The target is an HPr family phosphocarrier protein: MRFILDERRFGLVSFPRPKGRTRIPLEPLQGALEATLGVRFEIKRERLFGPKILSFMYMGERVKLRLQDSGDAQIDLGAVDDDVREIILEHIRQSHDFEAL

The starting binder is a nanobody (VHH): QVQLVESGGGLVQAGGSLRLSCAASGFTVSDYHGHWYRQAPGKEREWVAAIIKRTGKTHYADSVKGRFTISRDNAKNTVYLQMNSLKPEDTAVYYCNVNTLRGDGRFYHYWGQGTQVTVSS

The two are predicted to dock like this:
């Protein structure tokens, strides 16, 4: 499955939900990101009975994957070191699993 | 042809030091982000350190900060990992990797075959 890559907002990488779906298929997206970046997602609750948080570690930075109310998914790289952010973007941009908007 | 060759691994006592080398041929190593990864038996591959293309800015995993130093010698087209104060938990196969998105829009990446580091207690 090929995901649309939306980088139009600085430091935000969005993956729009496909046409005809109410939300992005999250597990395939996680798999594509894991293969692209060579990472594993971790699932943890921030507190007892709180929401599950999807995240991975890349070059010492924690990156969270969030499902938005729109059904899109997003990673926020705004607080990530500039070099690390660019390397993440370079890997995602080259992957056959992603297509630029 | 394009190649990365790691060397410098071996058996060392805890508290000791080793220097790993990653010699590149067929391309200019400073045009690429350089990385060291390691993989211990039964564990997933772990990122260790990076040196940023051209600028040489360095980044380290928390587990190795203050003990390991990544560096680059452009004249020798080689990336190094100086490992000091070695611990048994540093035992792993160490892999060199380089990558960059080039101006032609193509992504280039290369891996070495690895070098074994064994730290005895």
């Amino acid at each position: 499955m090929r995901f649309i890559l939306d980088e139009r907002r600085f430091g935000l990488v969005s993956f729009p939900r496909p046409k005809g779906r109410t939300r992005i298929p999250l597990e395939p997206l996680q798999g594509a990101l894991e293969a692209t970046l060579g990472v594993r997602f971790e699932i943890k609750r921030e507190r007892l009975f709180g929401p599950k948080i999807l995240s991975f570690m890349y070059m010492g930075e924690r990156v969270k994957l969030r499902l938005q109310d729109s059904g899109d998914a997003q990673i926020d790289l705004g607080a990530v070191d500039d070099d690390v952010r660019e390397i993440i973007l370079e890997h995602i941009r080259q992957s056959h699993d992603f297509e630029a908007l | 042809q394009v190649q990365l060759v790691e060397s410098g691994g071996g058996l060392v006592q805890a508290g000791g030091s080793l220097r790993l080398s990653c010699a590149a041929s067929g391309f200019t190593v400073s045009d690429y982000h350089g990385h060291w990864y390691r993989q211990a038996p039964g564990k997933e591959r772990e990122w260790v350190a990076a040196i940023i293309k051209r600028t040489g800015k360095t980044h380290y995993a928390d587990s190795v900060k203050g003990r390991f130093t990544i560096s680059r010698d452009n004249a020798k087209n080689t990336v190094y990992l100086q490992m000091n104060s070695l611990k048994p938990e540093d035992t792993a196969v160490y892999y060199c990797n380089v990558n960059t998105l080039r101006g032609d829009g193509r992504f280039y990446h290369y891996w070495g075959q690895g070098t074994q580091v064994t730290v005895s207690s």

Residues are numbered sequentially along each chain, not by an antibody scheme. The target site combines hydrophobic Met59 and Ile87 with acidic Asp81, Asp83 and Glu90 and polar His91 and Gln94. Met59 and Asp81 lie in loops, the others in helices. Every structure and verdict on binding here is computed, not measured.

Each mutant is built from and compared with the reference, the best design so far, which is initially the starting binder.

## Mutant 1: F107P

Problem: Phe107 in the binder's CDR3 rests against target Glu90, His91 and Gln94. What does F107P do?

Solution: F107P underperforms in silico and is dropped. Pro107 makes no lasting target contact, and the pose shifts, bringing binder Tyr108 against target Gln94. Proline probably lacks the reach of the aromatic ring, and may also constrain the loop.

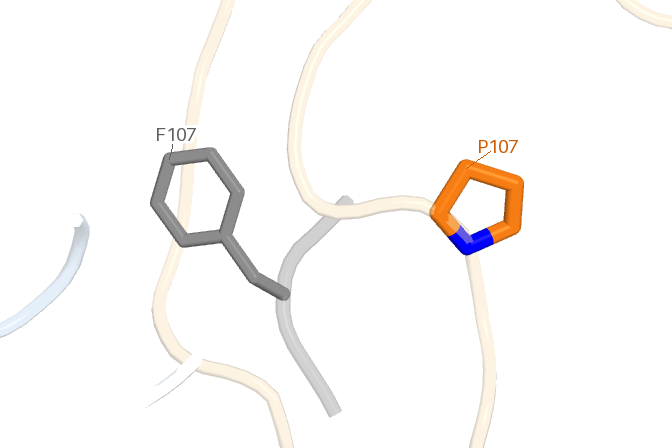
F107P, with the old binder laid onto the new pose, shows the old side chain in gray and the new in orange, with no target residue (otherwise blue) near enough to draw. Only one of the repeated predictions is pictured each time, with dashes for its possible hydrogen bonds; the text goes by what most predictions agree on, which may be fewer bonds.

## Mutant 2: L101F

Problem: Leu101 in CDR3 touches target Glu90. How does L101F compare?

Solution: L101F is superior by the score and becomes the reference. Phe101 covers target His91 and Gln94 as well as Glu90, suggesting that a broad ring suits this helical surface. Binder Trp47 and His59 gain contacts with target Gly60 and Val84, respectively, although binder His33, Lys53 and Phe107 lose interactions with Glu90.

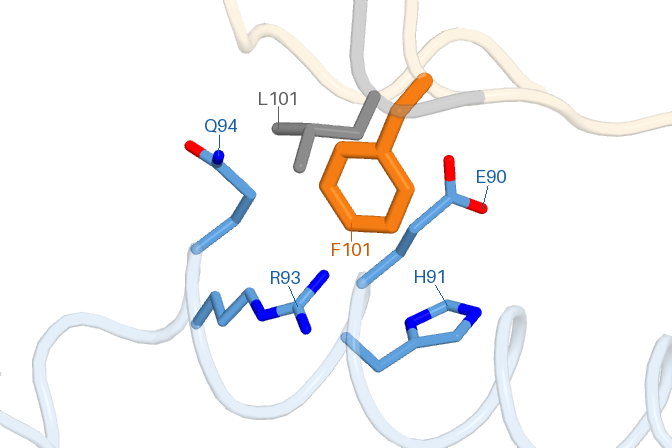
L101F is shown with target Glu90, His91, Arg93 and Gln94.

## Mutant 3: I52T

Problem: Ile52 in CDR2 lies against target Asp83. What follows when I52T makes it smaller and more polar?

Solution: With I52T the modelled interface deteriorates sharply, so Ile52 stays. Thr52 still touches Asp83, and binder Lys57 now leans on that residue too. These contacts do not explain the decline.

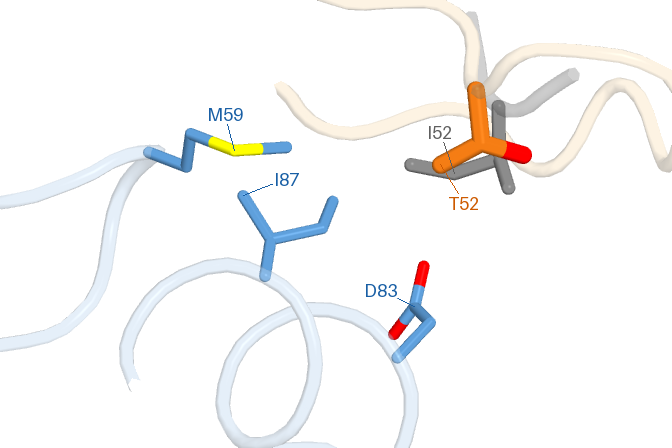
I52T appears beside target Met59, Asp83 and Ile87.

## Mutant 4: H35Q

Problem: His35 in CDR1 contacts target Met59. How does H35Q fare?

Solution: H35Q is far less likely to bind, by the model, and is discarded. The mutant cannot be placed reliably on the target, so its contacts are unknown. Histidine's flat ring may give Met59 a surface that a flexible amide cannot.

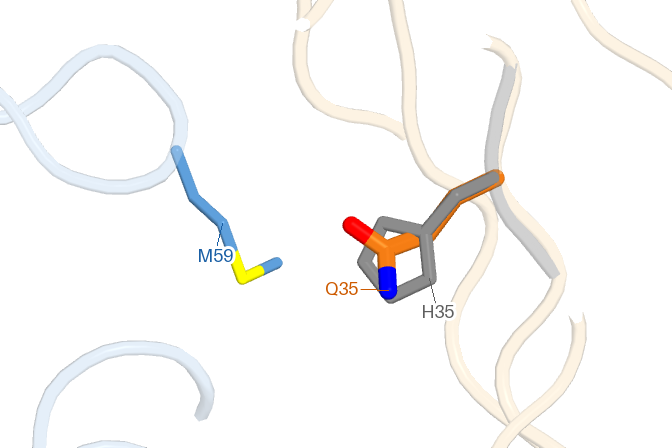
H35Q, laid onto the earlier design's pose, is shown with target Met59.

## Mutant 5: F101S

Problem: Binder Phe101 spans target Glu90, His91 and Gln94. What is the effect of F101S?

Solution: F101S is inferior by the score, and Phe101 remains. Ser101 reaches only Glu90, and the binder's contacts with target Gly60 and Val84 disappear. Binder Phe107 picks up Glu90 and Gln94, apparently without making up for the missing ring.

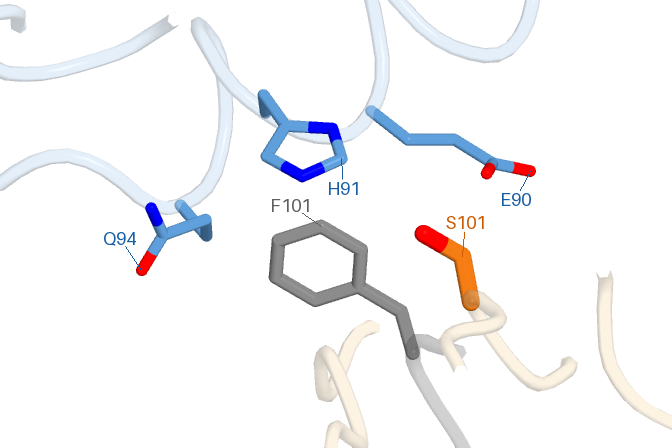
F101S is drawn with target Glu90, His91 and Gln94.

## Mutant 6: G34M/K57R

Problem: Gly34 in CDR1 has no stable target contact, while Lys57 in CDR2 forms a salt bridge with target Asp81. What does G34M/K57R do?

Solution: G34M/K57R outperforms the reference in silico, and both mutations are carried forward. Met34 also lacks a stable contact, while Arg57 pairs with target Asp83.

The pose shifts. Binder Lys53 regains its salt bridge to target Glu90, and binder Gly105 forms a backbone-to-backbone hydrogen bond with target His96. Binder His59 trades target Asp81 and Val84 for Asp83, from which binder Ile52 withdraws. Arginine's broad charged group may suit the acidic patch, and methionine may act within the nanobody, but neither can be credited alone.

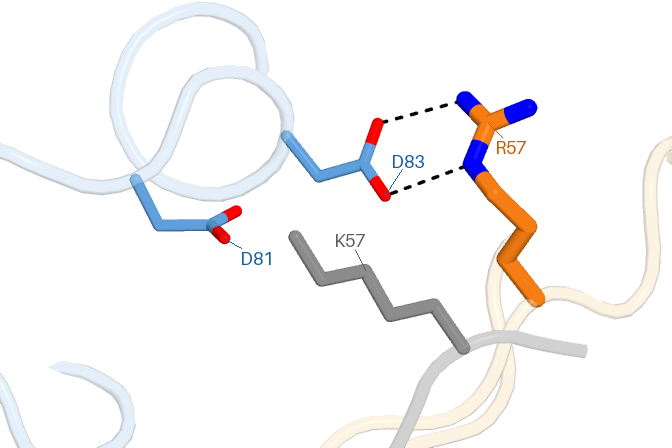
K57R is shown with target Asp81 and Asp83.

## Mutant 7: H59Y

Problem: His59 in CDR2 touches target Met59 and Asp83, hydrogen bonding to the latter. What happens with H59Y?

Solution: H59Y underperforms by a wide margin in silico and is rejected. Tyr59 keeps those interactions, adds target Asp81 and Val84, and hydrogen bonds to Asp81. The contacts offer no clear cause, and show that touching more of the target need not improve a prediction.

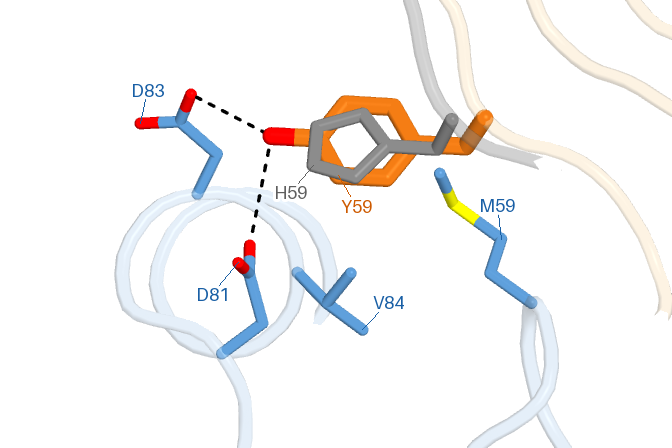
H59Y appears with target Met59, Asp81, Asp83 and Val84.

## Mutant 8: H59W

Problem: How does H59W, which puts a still larger ring at this binder position, compare with the reference?

Solution: The modelled interface deteriorates with H59W, so His59 stays. Trp59 touches target Met59, Asp81, Asp83 and Val84 but lacks the hydrogen bond to Asp83. Elsewhere, gains include a salt bridge from binder Arg57 to Asp81, while binder His109 loses target Leu37. Both substitutions suggest that a compact ring fits better here.

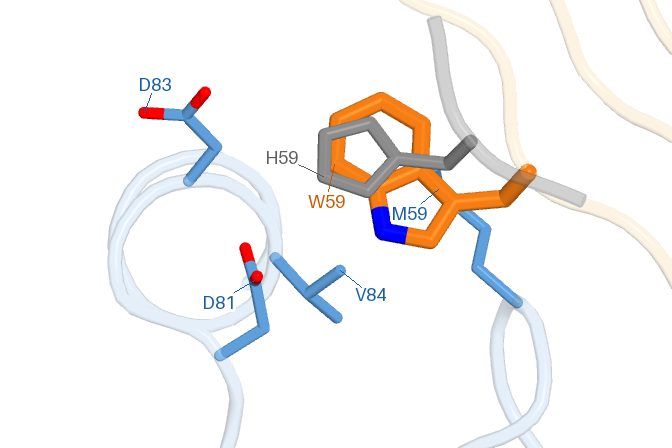
H59W is drawn beside target Met59, Asp81, Asp83 and Val84.

## Mutant 9: K53R

Problem: Lys53 in CDR2 forms a salt bridge with target Glu90. What does K53R change?

Solution: K53R is about level by the score, and the reference stands. Arg53 makes the same bridge, so either positive side chain appears to serve.

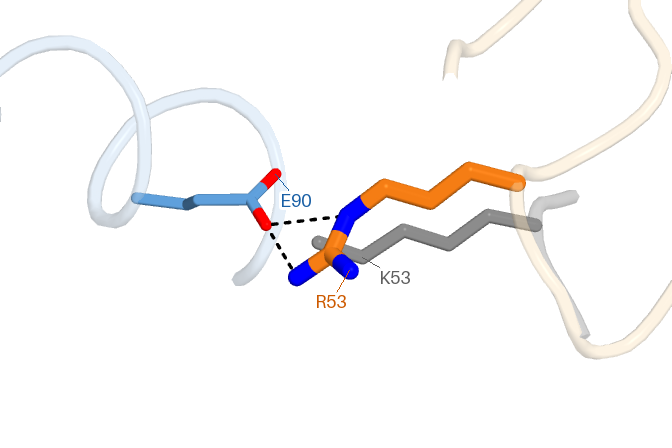
K53R is shown with target Glu90.

## Mutant 10: H109F

Problem: His109 in CDR3 lies against target Leu37 and Gly38 and hydrogen bonds to the backbone of target Ala35. How does H109F fare?

Solution: H109F performs much like the reference in silico and is not adopted. Phe109 loses the hydrogen bond but keeps the packing, and binder Ile52 regains target Asp83. A ring against this surface may matter more than the bond.

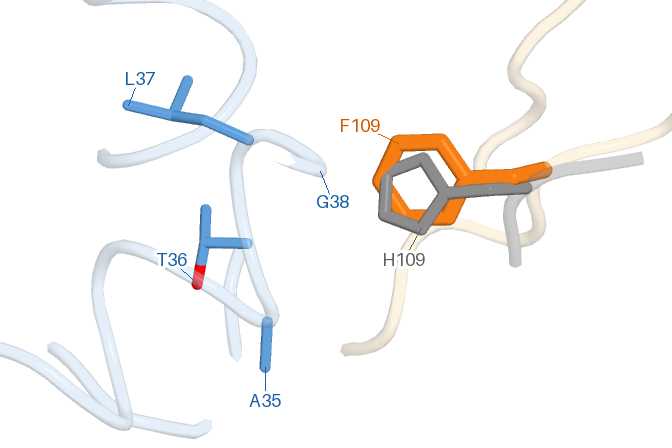
H109F appears with target Ala35, Thr36, Leu37 and Gly38.

## Mutant 11: I52T

Problem: Binder Ile52 now only grazes target Met59, Asp83 and Ile87. What does I52T do in this setting?

Solution: I52T leaves the modelled interface about as good as before, and Ile52 is retained. Thr52 just brushes Ile87. The contrast with mutant 3 suggests that the shifted pose depends less on this position.

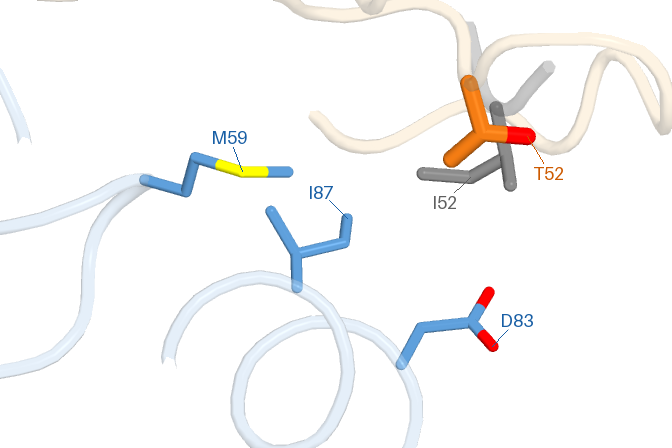
I52T is shown with target Met59, Asp83 and Ile87.

## Mutant 12: F107W

Problem: Binder Phe107 now sits against target Thr36, His91 and Gln94. What follows from F107W?

Solution: F107W is more likely to bind, by the model, and becomes the reference. Trp107 keeps those contacts, adds target Glu90 and hydrogen bonds to the backbone of His91. The indole plausibly helps by combining a wider face with an NH donor that phenylalanine lacks.

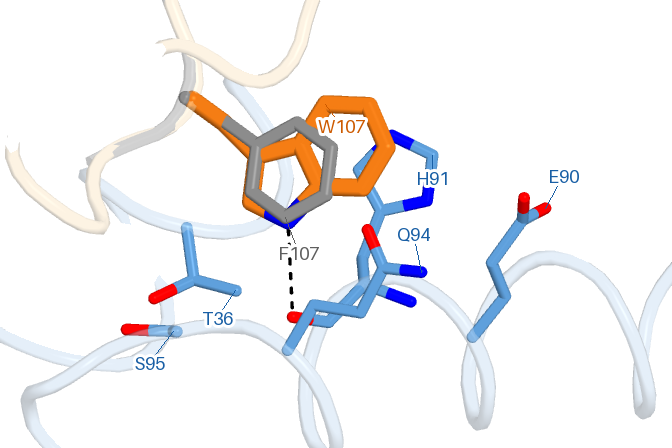
F107W is drawn with target Thr36, Glu90, His91, Gln94 and Ser95.

## Mutant 13: H33M/R106H

Problem: His33 in CDR1 touches target Ile87 and hydrogen bonds to target Glu90. Arg106 in CDR3 both contacts and hydrogen bonds to target His96. How does H33M/R106H compare?

Solution: H33M/R106H is inferior by the score, and neither mutation is kept. Met33 contacts target Met59 and Ile87, while His106 merely skims target Asp97. Binder Ile52 gains Ile87, but binder Trp107 loses Glu90. Losing both hydrogen bonds is a plausible cost, though the mutations' effects cannot be separated.

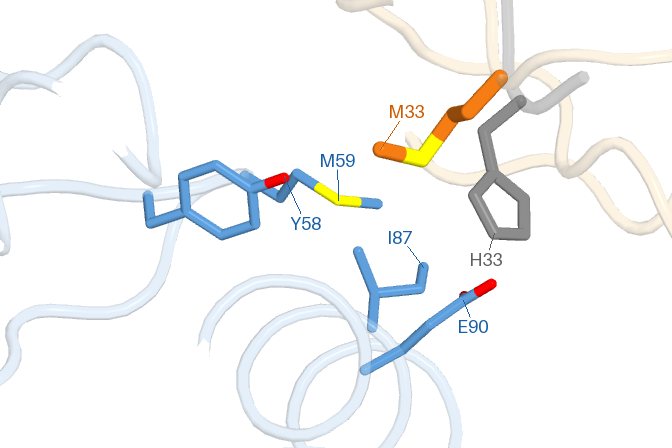
H33M appears with target Tyr58, Met59, Ile87 and Glu90.

## Mutant 14: H59Y

Problem: With Trp107 now in the binder, what does H59Y do?

Solution: H59Y again underperforms in silico, less severely this time, and is dropped. Like histidine, Tyr59 touches target Met59 and Asp83 and hydrogen bonds to Asp83, so the contacts leave the result unexplained.

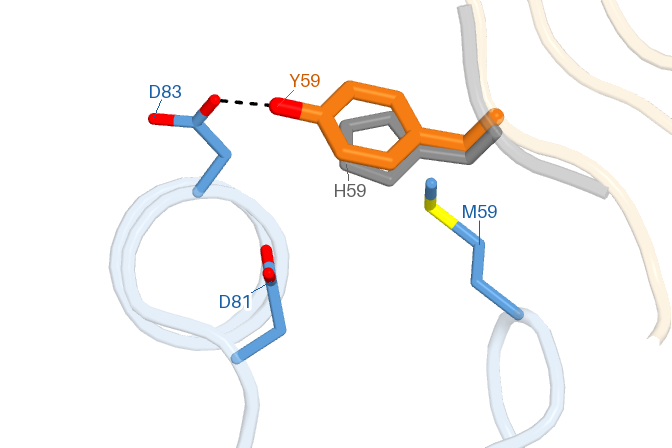
H59Y is shown with target Met59, Asp81 and Asp83.

## Mutant 15: I52L

Problem: Binder Ile52 contacts target Asp83 in the current reference. What happens when I52L moves the side chain's branch point?

Solution: I52L is about as likely to bind, by the model, so the reference is unchanged. Leu52 keeps Asp83 and adds a hydrophobic contact with target Ile87, without evident benefit.

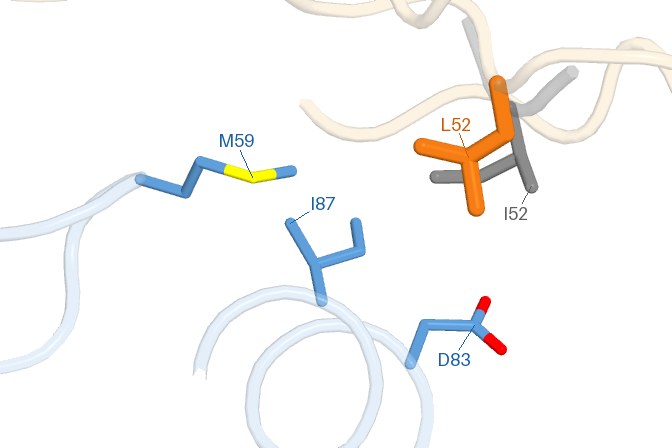
I52L is drawn beside target Met59, Asp83 and Ile87.

## Mutant 16: F101S/G105H

Problem: In CDR3, Phe101 now rests only on target Gln94, and Gly105 bonds backbone to backbone with target His96. What does F101S/G105H do?

Solution: F101S/G105H roughly matches the reference in silico and is not carried forward. Ser101 hardly reaches Gln94. His105 keeps the backbone bond and also packs against His96, while binder Trp107 gains target Ser95. Phe101 may matter less than in mutant 5, or His105 may offset its loss.

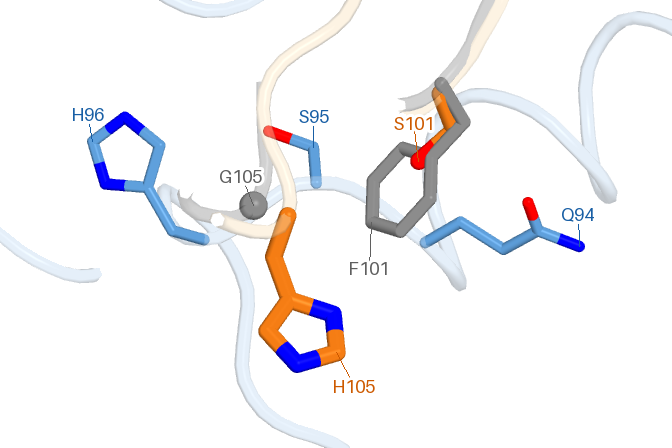
F101S/G105H is shown with target Gln94, Ser95 and His96.

## The design and its target

The best design is mutant 12, which carries G34M/K57R/L101F/F107W and far outperforms the starting binder in silico.

Its sequence is: QVQLVESGGGLVQAGGSLRLSCAASGFTVSDYHMHWYRQAPGKEREWVAAIIKRTGRTHYADSVKGRFTISRDNAKNTVYLQMNSLKPEDTAVYYCNVNTFRGDGRWYHYWGQGTQVTVSS

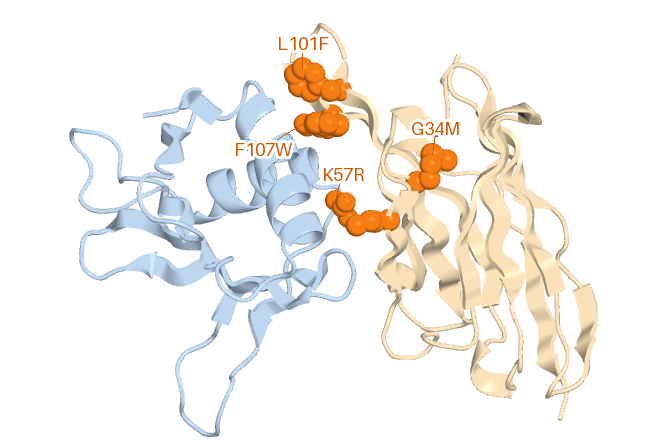
The whole final complex shows the target in pale blue and the binder in pale orange, with side chains that differ from the start as orange spheres.

In this confidently modelled interface, the predictions favor aromatic CDR3 residues against the target helix bearing Glu90, His91 and Gln94. Tryptophan is preferred at binder position 107, and phenylalanine at 101, at least in the earlier pose. Binder Gly105 and Arg106 hydrogen bond to target His96, and either histidine or phenylalanine at 109 covers target Leu37 and Gly38.

For the target's acidic residues, the models pair Glu90 with lysine or arginine at binder position 53, and Asp83 with binder Arg57, whose benefit is seen only together with Met34. Binder His33, His35, Trp47 and His59 cover target Met59 and Ile87, with His33 and His59 also hydrogen bonding to those acids. Isoleucine or leucine serves at binder position 52.

In the binder, the predictions argue against proline at 107, glutamine at 35, larger rings at 59 and the H33M/R106H pair. Threonine at 52 and serine at 101 are risky, since each is costly in one setting and tolerated in another.